A nanobody interface on a bacterial PH domain-containing protein

The surface that the nanobody covers on this bacterial PH domain-containing protein is built from helices and their neighbouring loops. Acidic and basic side chains lie there among hydrophobic ones, so the binder meets a mixture of charged and nonpolar patches. All structures and effects on binding described here come from computation rather than experiment.

The target sequence is: MAESNDNDNDNLERWVQTFNKGHGYAGVFNSDTKDDMRIVERSTIEEWRVSIEMEFGIVSDTPQPNPDDPPDFFVSIGGQQLNVELVQMVEQEYKQRAANDETPFSGQLFQDMQWSRERFVSKLNELIANKGKKYEKAGVRIDVLLIHTAEPWLTSTEAQAWLEVEEIMPHPSIRSASLLFDYEPGRGVDHWPVLTVCGELIQKS

The starting nanobody is: QVQLVESGGGLVQVGGSLRLSCVVSGSISSLYIMGWYRQAPGKRREMVADITLFGRTYYAGSVKGRFTISRDNAKKTSYLQMNNVKPEDTGVYYCRLEYAKDYWGQGTQVTVSS

In silico complex, binder last:
Amino acid sequence: MAESNDNDNDNLERWVQTFNKGHGYAGVFNSDTKDDMRIVERSTIEEWRVSIEMEFGIVSDTPQPNPDDPPDFFVSIGGQQLNVELVQMVEQEYKQRAANDETPFSGQLFQDMQWSRERFVSKLNELIANKGKKYEKAGVRIDVLLIHTAEPWLTSTEAQAWLEVEEIMPHPSIRSASLLFDYEPGRGVDHWPVLTVCGELIQKS
Amino acid sequence: QVQLVESGGGLVQVGGSLRLSCVVSGSISSLYIMGWYRQAPGKRREMVADITLFGRTYYAGSVKGRFTISRDNAKKTSYLQMNNVKPEDTGVYYCRLEYAKDYWGQGTQVTVSS
């Protein structure tokens, strides 16, 4: 009889190892300085570049950091320079508790950490709307909002299924949005999962 | 102050292997990108390999498939494994650390002999 919960055990083991090594919910991305954050973003956008090439066949030039942020980077694809902005999708309360070494949370049950389709859609809509308003006020158009998530219990497979049946609300100041996950074991590849949230990564002429 | 100390250079025969190490010392963030560059006599310094915070690697075309960069964050160390070396790999190898600015080691000589 096939083991019906092998994916659940793999996800739990990954989550446990991440938290035990201090790279949990906020570990790798919890930085105290602007310079630290630039290194995290610089490394994250490189993973995104590999992922869009492997998943979509889209090849890009080396990202150029923008000292006059926003956007965080300029990226050239097909001779077009794109404005790329990186953001994290996190629950602020859980991020703060992880930064204080309070993980796993005392008394937490799996249901407290589970994602639902409703929560996922709500969080993406909130993030895009809030960032879109910020860019609109700044007079900046963003070609790619690169949303990075390291949420435990949110897998790319679940997110993909939900995006196939849910519409994420766009914003005029953001042409497209990508959702990038951390490495997921068991997919047979080493690049990070990437999904299109809304819009199109490349504008056809 | 931040210092990068390379080691492991020396003489190696064509087709042989050599492992370079770079240890980061001093007061700096634990979040940085590491790399290796090299400079042959009379040539400009060129990128050999880079490794990001998350371990993503990039290589110059001339070394891809022969060299491997890795890092051990707990030891603040970058490694360059050089396999199947060729005479054109001869030069001074510099460790690079990218953070608020570029930091460079003083270099370690690699000489490939036939």
């Amino acid at each position: 009889m096939a083991e019906s919960n092998d994916n659940d055990n793999d996800n739990l083991e990954r989550w446990v190892q991440t938290f035990n090594k201090g790279h949990g919910y906020a570990g790798v991305f919890n930085s105290d300085t602007k310079d630290d954050m630039r290194i995290v973003e610089r490394s994250t956008i490189e993973e995104w570049r590999v992922s869009i090439e492997m998943e979509f066949g889209i090849v890009s030039d080396t990202p150029q950091p923008n000292p006059d942020d926003p956007p965080d980077f300029f990226v050239s694809i097909g001779g077009q320079q794109l404005n790329v902005e990186l953001v994290q999708m996190v629950e602020q309360e859980y991020k703060q508790r992880a930064a204080n070494d309070e993980t796993p949370f005392s008394g937490q049950l799996f249901q407290d950490m589970q994602w639902s389709r409703e929560r996922f859609v709500s969080k993406l809509n909130e993030l895009i709307a809030n960032k879109g308003k910020k860019y609109e006020k700044a007079g900046v158009r963003i070609d790619v909002l690169l949303i990075h998530t390291a949420e435990p219990w949110l897998t790319s497979t679940e997110a993909q299924a939900w995006l196939e049946v849910e519409e994420i609300m766009p914003h005029p100041s953001i042409r497209s949005a990508s959702l990038l996950f951390d490495y997921e074991p068991g997919r047979g590849v080493d690049h990070w999962p990437v999904l299109t949230v809304c819009g199109e990564l490349i504008q056809k002429s | 102050q931040v210092q990068l100390v390379e080691s492991g250079g020396g003489l190696v025969q064509v087709g042989g292997s050599l492992r370079l190490s770079c240890v980061v010392s001093g007061s700096i963030s634990s979040l940085y990108i590491m790399g290796w560059y090299r400079q042959a006599p009379g040539k400009r310094r060129e990128m050999v390999a880079d490794i990001t915070l998350f371990g993503r690697t990039y290589y110059a075309g001339s070394v891809k498939g022969r060299f491997t960069i890795s890092r051990d964050n707990a030891k603040k160390t970058s490694y360059l494994q050089m396999n199947n070396v060729k005479p054109e790999d001869t030069g001074v190898y510099y460790c690079r650390l990218e953070y608020a600015k570029d930091y460079w080691g003083q270099g370690t000589q690699v000489t490939v002999s036939s």

Residues are numbered sequentially along each chain, not by an antibody scheme. At the start, binder S29 and L31 in CDR1 meet target D36, while binder I33 rests against target I39 and R42. CDR2 lies along the helix bearing target S43, E46 and E47. In CDR3, binder E98 pairs with target R42, and binder Y99 and A100 sit by target D35. Every change is made in the binder, and each mutant is compared with the working design, the best found up to that point.

The mutant F54->T is a much poorer predicted binder than the starting design. The phenylalanine in CDR2 lies against target V28, S43, T44 and W192. Threonine keeps W192, touches target H23 and hydrogen bonds to target E47, but the binder shifts on the surface. A small polar side chain probably cannot replace the broad face of the ring.

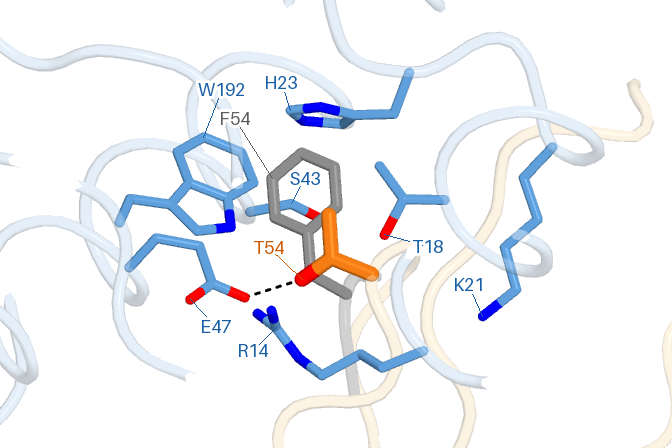
F54->T near target S43, E47 and W192, with the old side chain in gray, the new one in orange and target residues in blue. Throughout, dashed lines are the polar contacts of just the one model drawn; the text counts only contacts that most of the models share.

F54->L/Y99->D underperforms heavily in silico, and no reliable docking arrangement emerges. Besides the ring at 54, it removes a CDR3 tyrosine that hydrogen bonds to target T33 and D36 and leans on D35 and I39. Aspartate could be repelled by those acidic neighbours, although the two changes cannot be separated here.

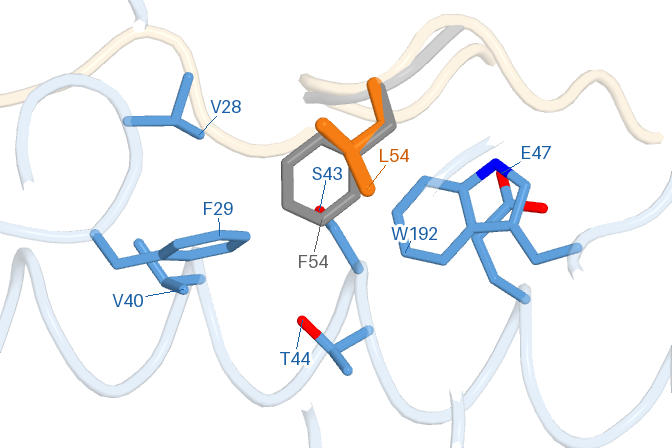
F54->L laid onto the earlier pose, near target V28, T44 and W192.

With S29->F/Y99->E, the result is again a far poorer predicted binder, whose placement is uncertain. Binder S29 and Y99 both hydrogen bond to target D36. Phenylalanine has no side-chain donor, and glutamate brings negative charge toward an acidic patch, so either could be responsible.

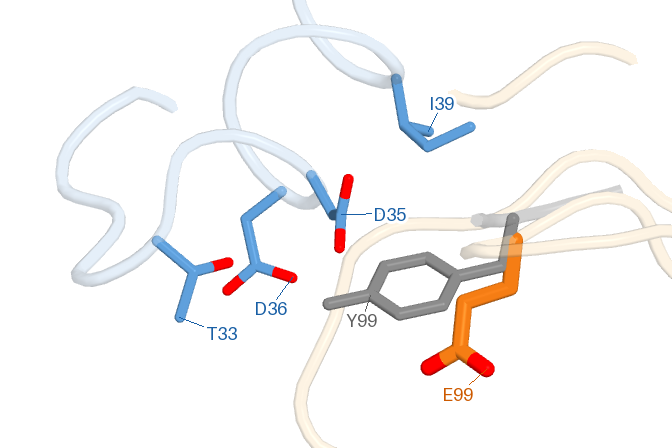
Y99->E laid onto the earlier pose, beside target T33, D35, D36 and I39.

G55->N outperforms the starting design in silico and becomes the working design. The CDR2 glycine has no consistent contact with the target, whereas asparagine just reaches target R14. So light a contact hardly explains the gain, and an effect on the shape of the loop is also possible.

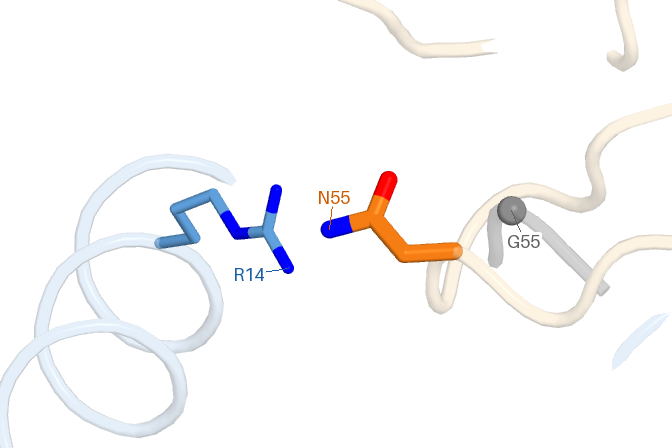
G55->N beside target R14.

The pair L53->I/Y99->K makes a much poorer predicted binder, which cannot be placed with confidence. Binder L53 sits against target I39 and V40, with its backbone hydrogen bonded to target S43. Lysine at 99 might seem suited to target D35 and D36, but it lacks the ring that covers them and I39. That loss or the altered branching at 53 could account for the result.

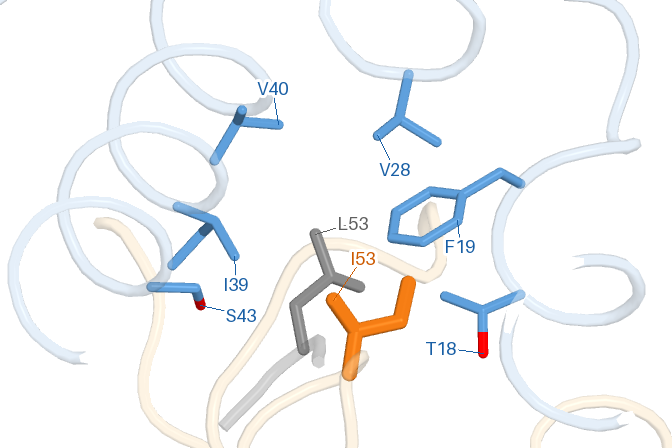
L53->I laid onto the earlier pose, near target I39, V40 and S43.

F54->L, made alone, underperforms by a wide margin in silico and leaves the pose unresolved. In the working design the ring touches target F29, S43, T44, E47 and W192. Since leucine is also hydrophobic, the site appears to require size and flatness as well. This change may have been enough to undermine the earlier mutant that contained it.

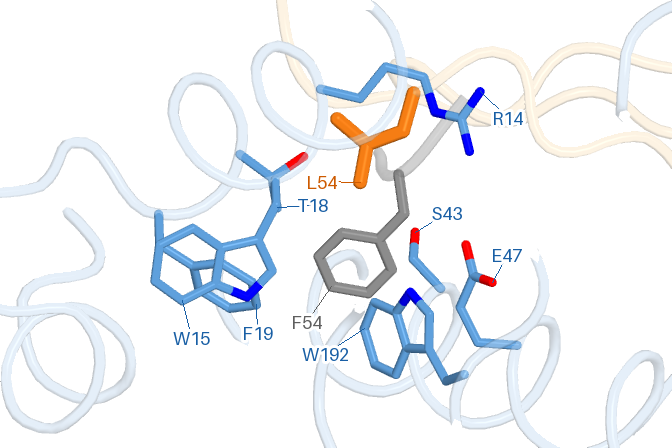
F54->L near target S43, E47 and W192.

For R56->N, predicted binding is far poorer, and no dependable complex is obtained. The CDR2 arginine extends along target E47 and V50 and forms salt bridges with target E47 and D190. Asparagine is shorter and neutral, and presumably supplies neither the reach nor the charge that this acidic region favors.

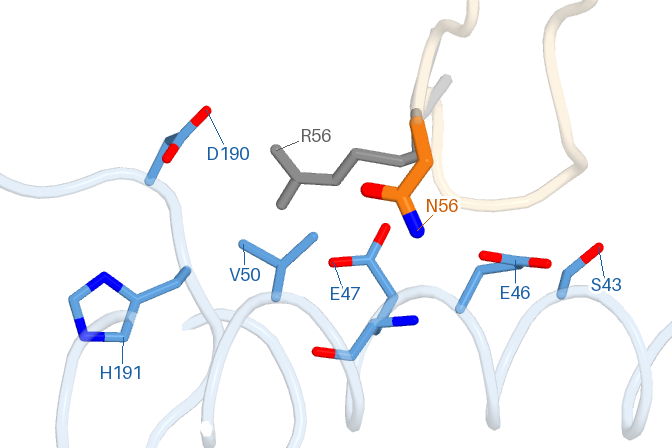
R56->N laid onto the earlier pose, near target E47, V50 and D190.

L31->K/L53->I is a better predicted binder, and both changes join N55 in the working design. Leucine 31 touches target V28 and D36; lysine lies against D36 and V40 and hydrogen bonds to target S31. Its long chain can cover nonpolar surface while carrying positive charge into an acidic neighbourhood. Isoleucine 53 trades target I39 for side-chain contact with S43, keeping V40 and the backbone hydrogen bond. This mutant does not divide the credit, but it shows that I53 can be accommodated, which casts suspicion on the earlier Y99->K.

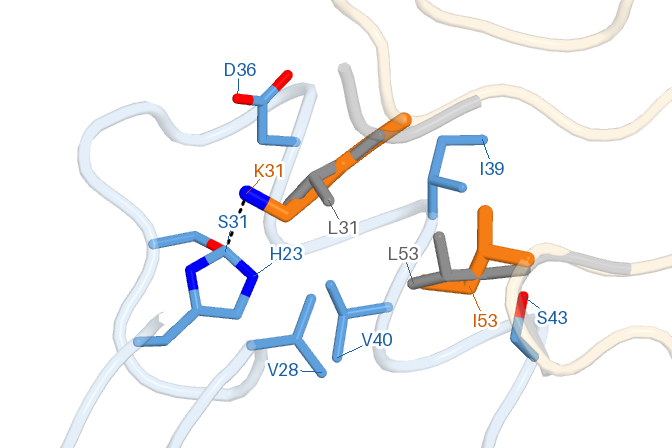
L31->K/L53->I near target S31, D36, V40 and S43.

K31->Q underperforms the new working design in silico. Glutamine still meets target D36 but gives up V40 and the hydrogen bond to target S31. A fairly long polar side chain thus seems to be only a partial substitute for the length and charge of lysine.

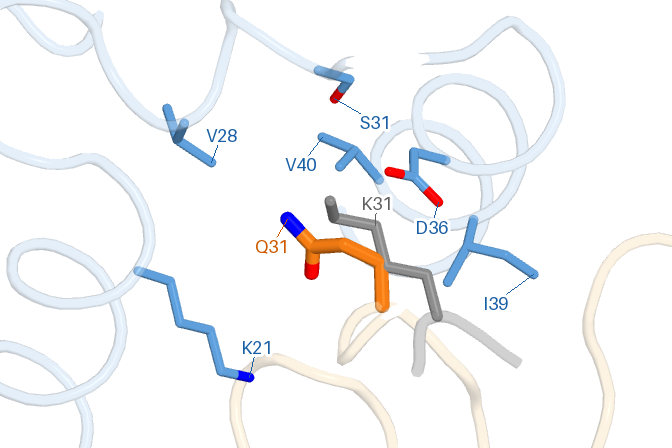
K31->Q near target S31, D36 and V40.

A much poorer predicted binder results from E98->M. The glutamate forms a salt bridge with target R42, while methionine only grazes target I39. That small nonpolar contact apparently does little to offset leaving the arginine without its partner.

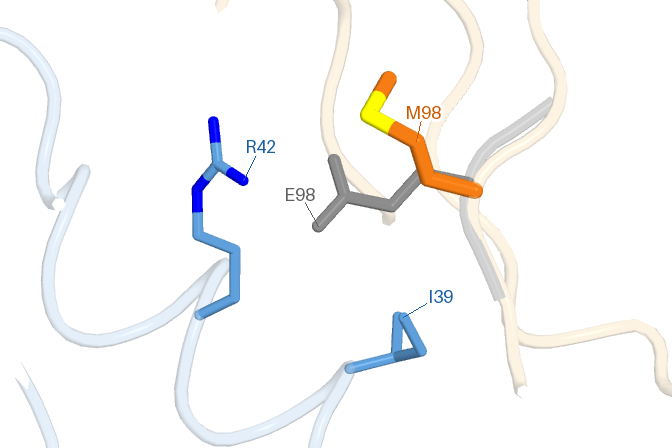
E98->M beside target I39 and R42.

F54->Y performs about as well as the working design in silico, and phenylalanine is retained. Tyrosine preserves the contacts with target S43, T44, E47 and W192, losing V28 but adding a hydrogen bond to T44. The shared six-membered ring is probably what matters, with the hydroxyl tolerated at no net benefit.

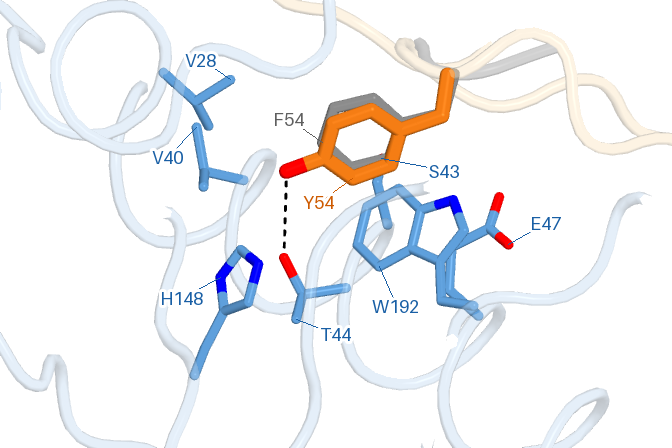
F54->Y among target V28, S43, T44, E47 and W192.

The reversion K31->L underperforms sharply in silico. Where lysine engages target S31, D36 and V40, leucine now holds no lasting contact. The binder moves, and its F54 loses touch with target E47. Because I53 is still present, the comparison suggests that lysine is central to the gain from the paired changes and that isoleucine does not deliver it alone.

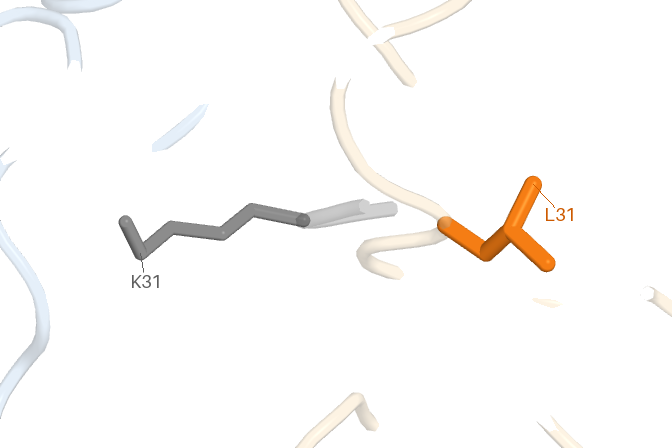
K31->L with the old binder laid onto the new pose, where no target residue is close enough to be drawn.

F54->H is also a far poorer predicted binder. Histidine keeps target S43 and W192 but loses V28, T44 and E47. Elsewhere, the backbone hydrogen bond from binder I53 to target S43 disappears, and binder R96 comes close to the similarly charged target R42. A smaller, more polar ring seems unable to seat CDR2 as phenylalanine and tyrosine do.

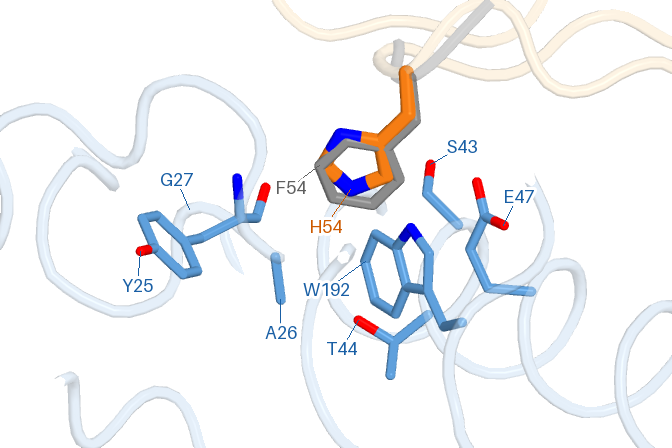
F54->H near target S43, T44, E47 and W192.

In silico, I33->A/Y58->I falls far below the working design. Binder I33 rests against target R42, which alanine scarcely reaches. Binder Y58, which met target E46 at the start, no longer has a stable contact, and isoleucine restores one to E46. Binder D50 gains a salt bridge to R42, and binder E98 settles against target I39 and R42. However, binder S29 and K31 lose their contacts with target D36, and binder Y99 leaves target D35. The interface appears to tighten around R42 at the expense of the acidic patch.

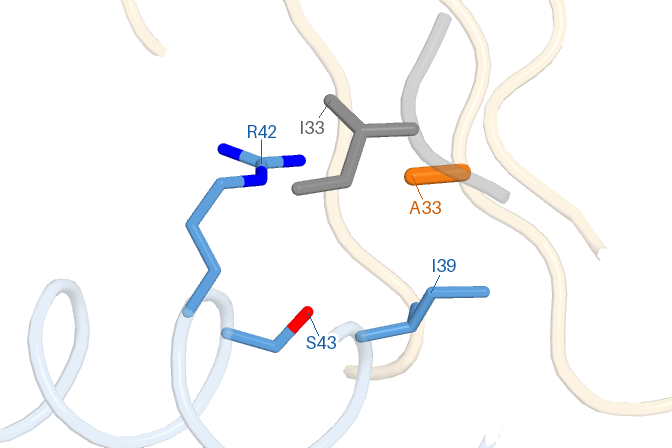
I33->A near target I39, R42 and S43.

E98->W yields a much poorer predicted binder with no well-defined pose. Tryptophan can in principle stack against arginine, but it cannot reproduce the salt bridge to target R42, and its bulk may be hard to fit. Together with the methionine result, this points to a need for negative charge at 98.

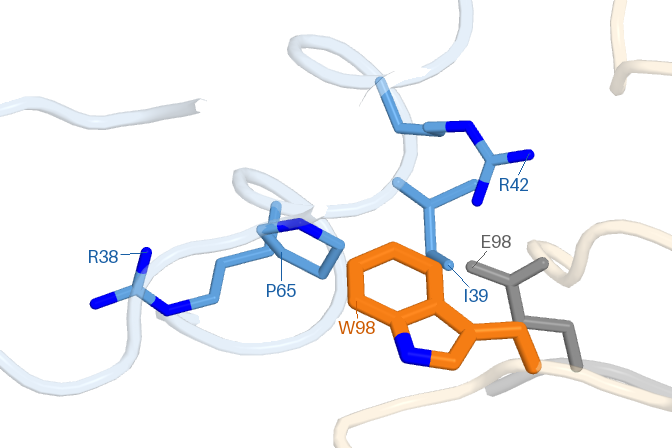
E98->W near target R38, I39 and R42.

K31->A substantially underperforms in silico. Alanine retains a contact with target D36 but does not reach target S31 or V40. As the pose shifts, binder F54 loses target V28 and binder Y99 loses target I39. The lysine therefore seems to help position the other loops as well as its own.

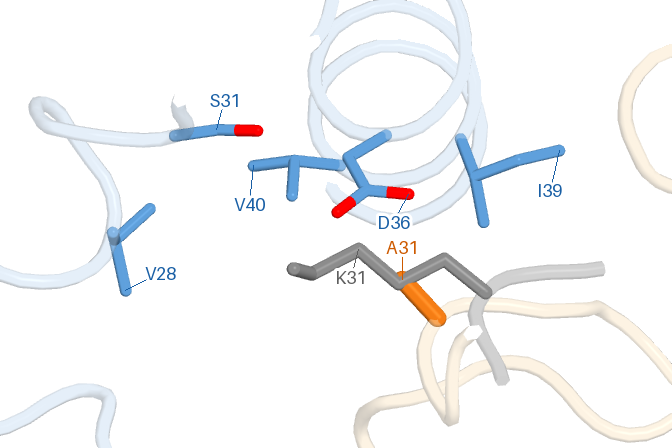
K31->A near target S31, D36 and V40.

On its own, Y58->I is a better predicted binder and is carried forward. Isoleucine lies against target E46, which the tyrosine no longer engages steadily, perhaps because a compact branched side chain fits better along the glutamate's nonpolar stem. The result also implicates I33->A in the earlier loss, suggesting that bulk at 33 supports the interface beside target R42.

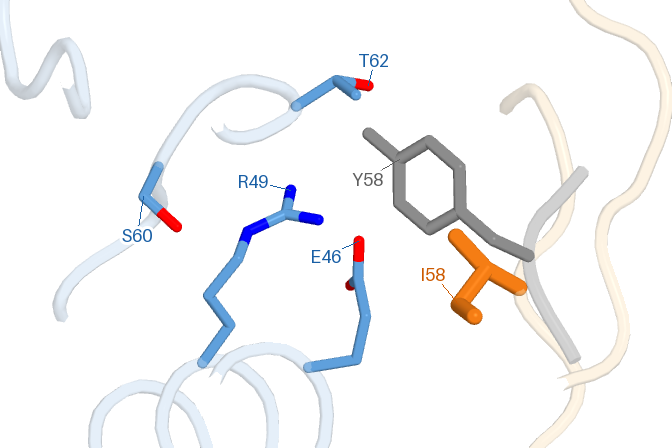
Y58->I near target E46 and R49.

S29->I/F54->V underperforms severely in silico, and its position on the target is undetermined. Isoleucine cannot make the serine's hydrogen bond to target D36. Valine is much smaller than the ring, which now spans target T18, V28, F29, S43, T44, E47 and W192. The other substitutions at 54 make valine a likely cause, although the share due to position 29 is unknown.

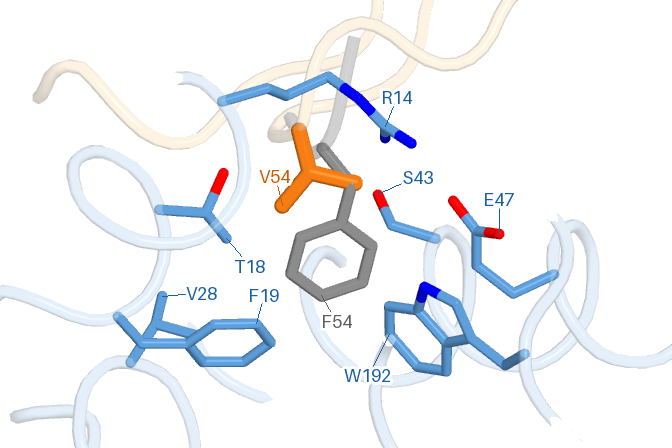
F54->V laid onto the earlier pose, near target T18, V28, E47 and W192.

The best design overall carries L31->K/L53->I/G55->N/Y58->I. It is a far better predicted binder than the starting nanobody, and its interface is modelled with confidence.

Its sequence is: QVQLVESGGGLVQVGGSLRLSCVVSGSISSKYIMGWYRQAPGKRREMVADITIFNRTIYAGSVKGRFTISRDNAKKTSYLQMNNVKPEDTGVYYCRLEYAKDYWGQGTQVTVSS

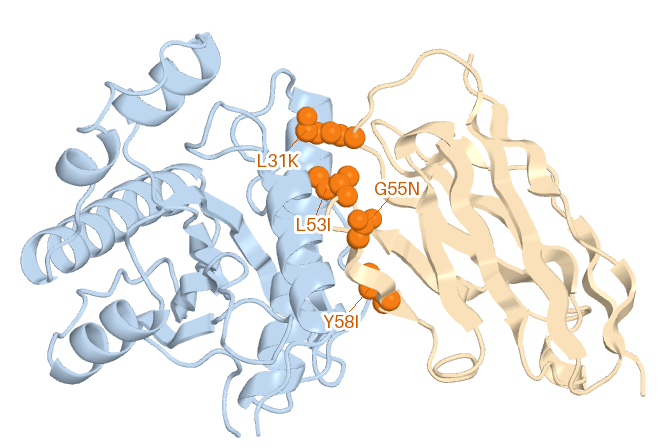
The final complex, with the target in pale blue, the binder in pale orange and side chains that differ from the start as orange spheres.

For this target, the predictions favor a large aromatic ring at binder position 54, phenylalanine or tyrosine, seated between target S43, T44, E47 and W192. They favor charges matched to the local surface: arginine at 56 for target E47 and D190, glutamate at 98 for target R42, and lysine at 31 along target D36 and V40. The lysine's hydrogen bond to target S31 is absent from the final model, so its length and charge may matter more than that bond. Isoleucine suits position 33 beside target R42 and position 58 beside target E46, and asparagine is preferred to glycine at 55, near target R14. Isoleucine at 53 is compatible with target V40 and S43 but has no demonstrated benefit of its own.

Binder S29 and Y99, which hydrogen bond to target D36, are best retained, although they are only ever replaced alongside other changes. The predictions weigh against smaller side chains at 54, trimming 33 to alanine, charged replacements for Y99, and neutral residues at 31, 56 or 98, even where the substitute offers a new contact.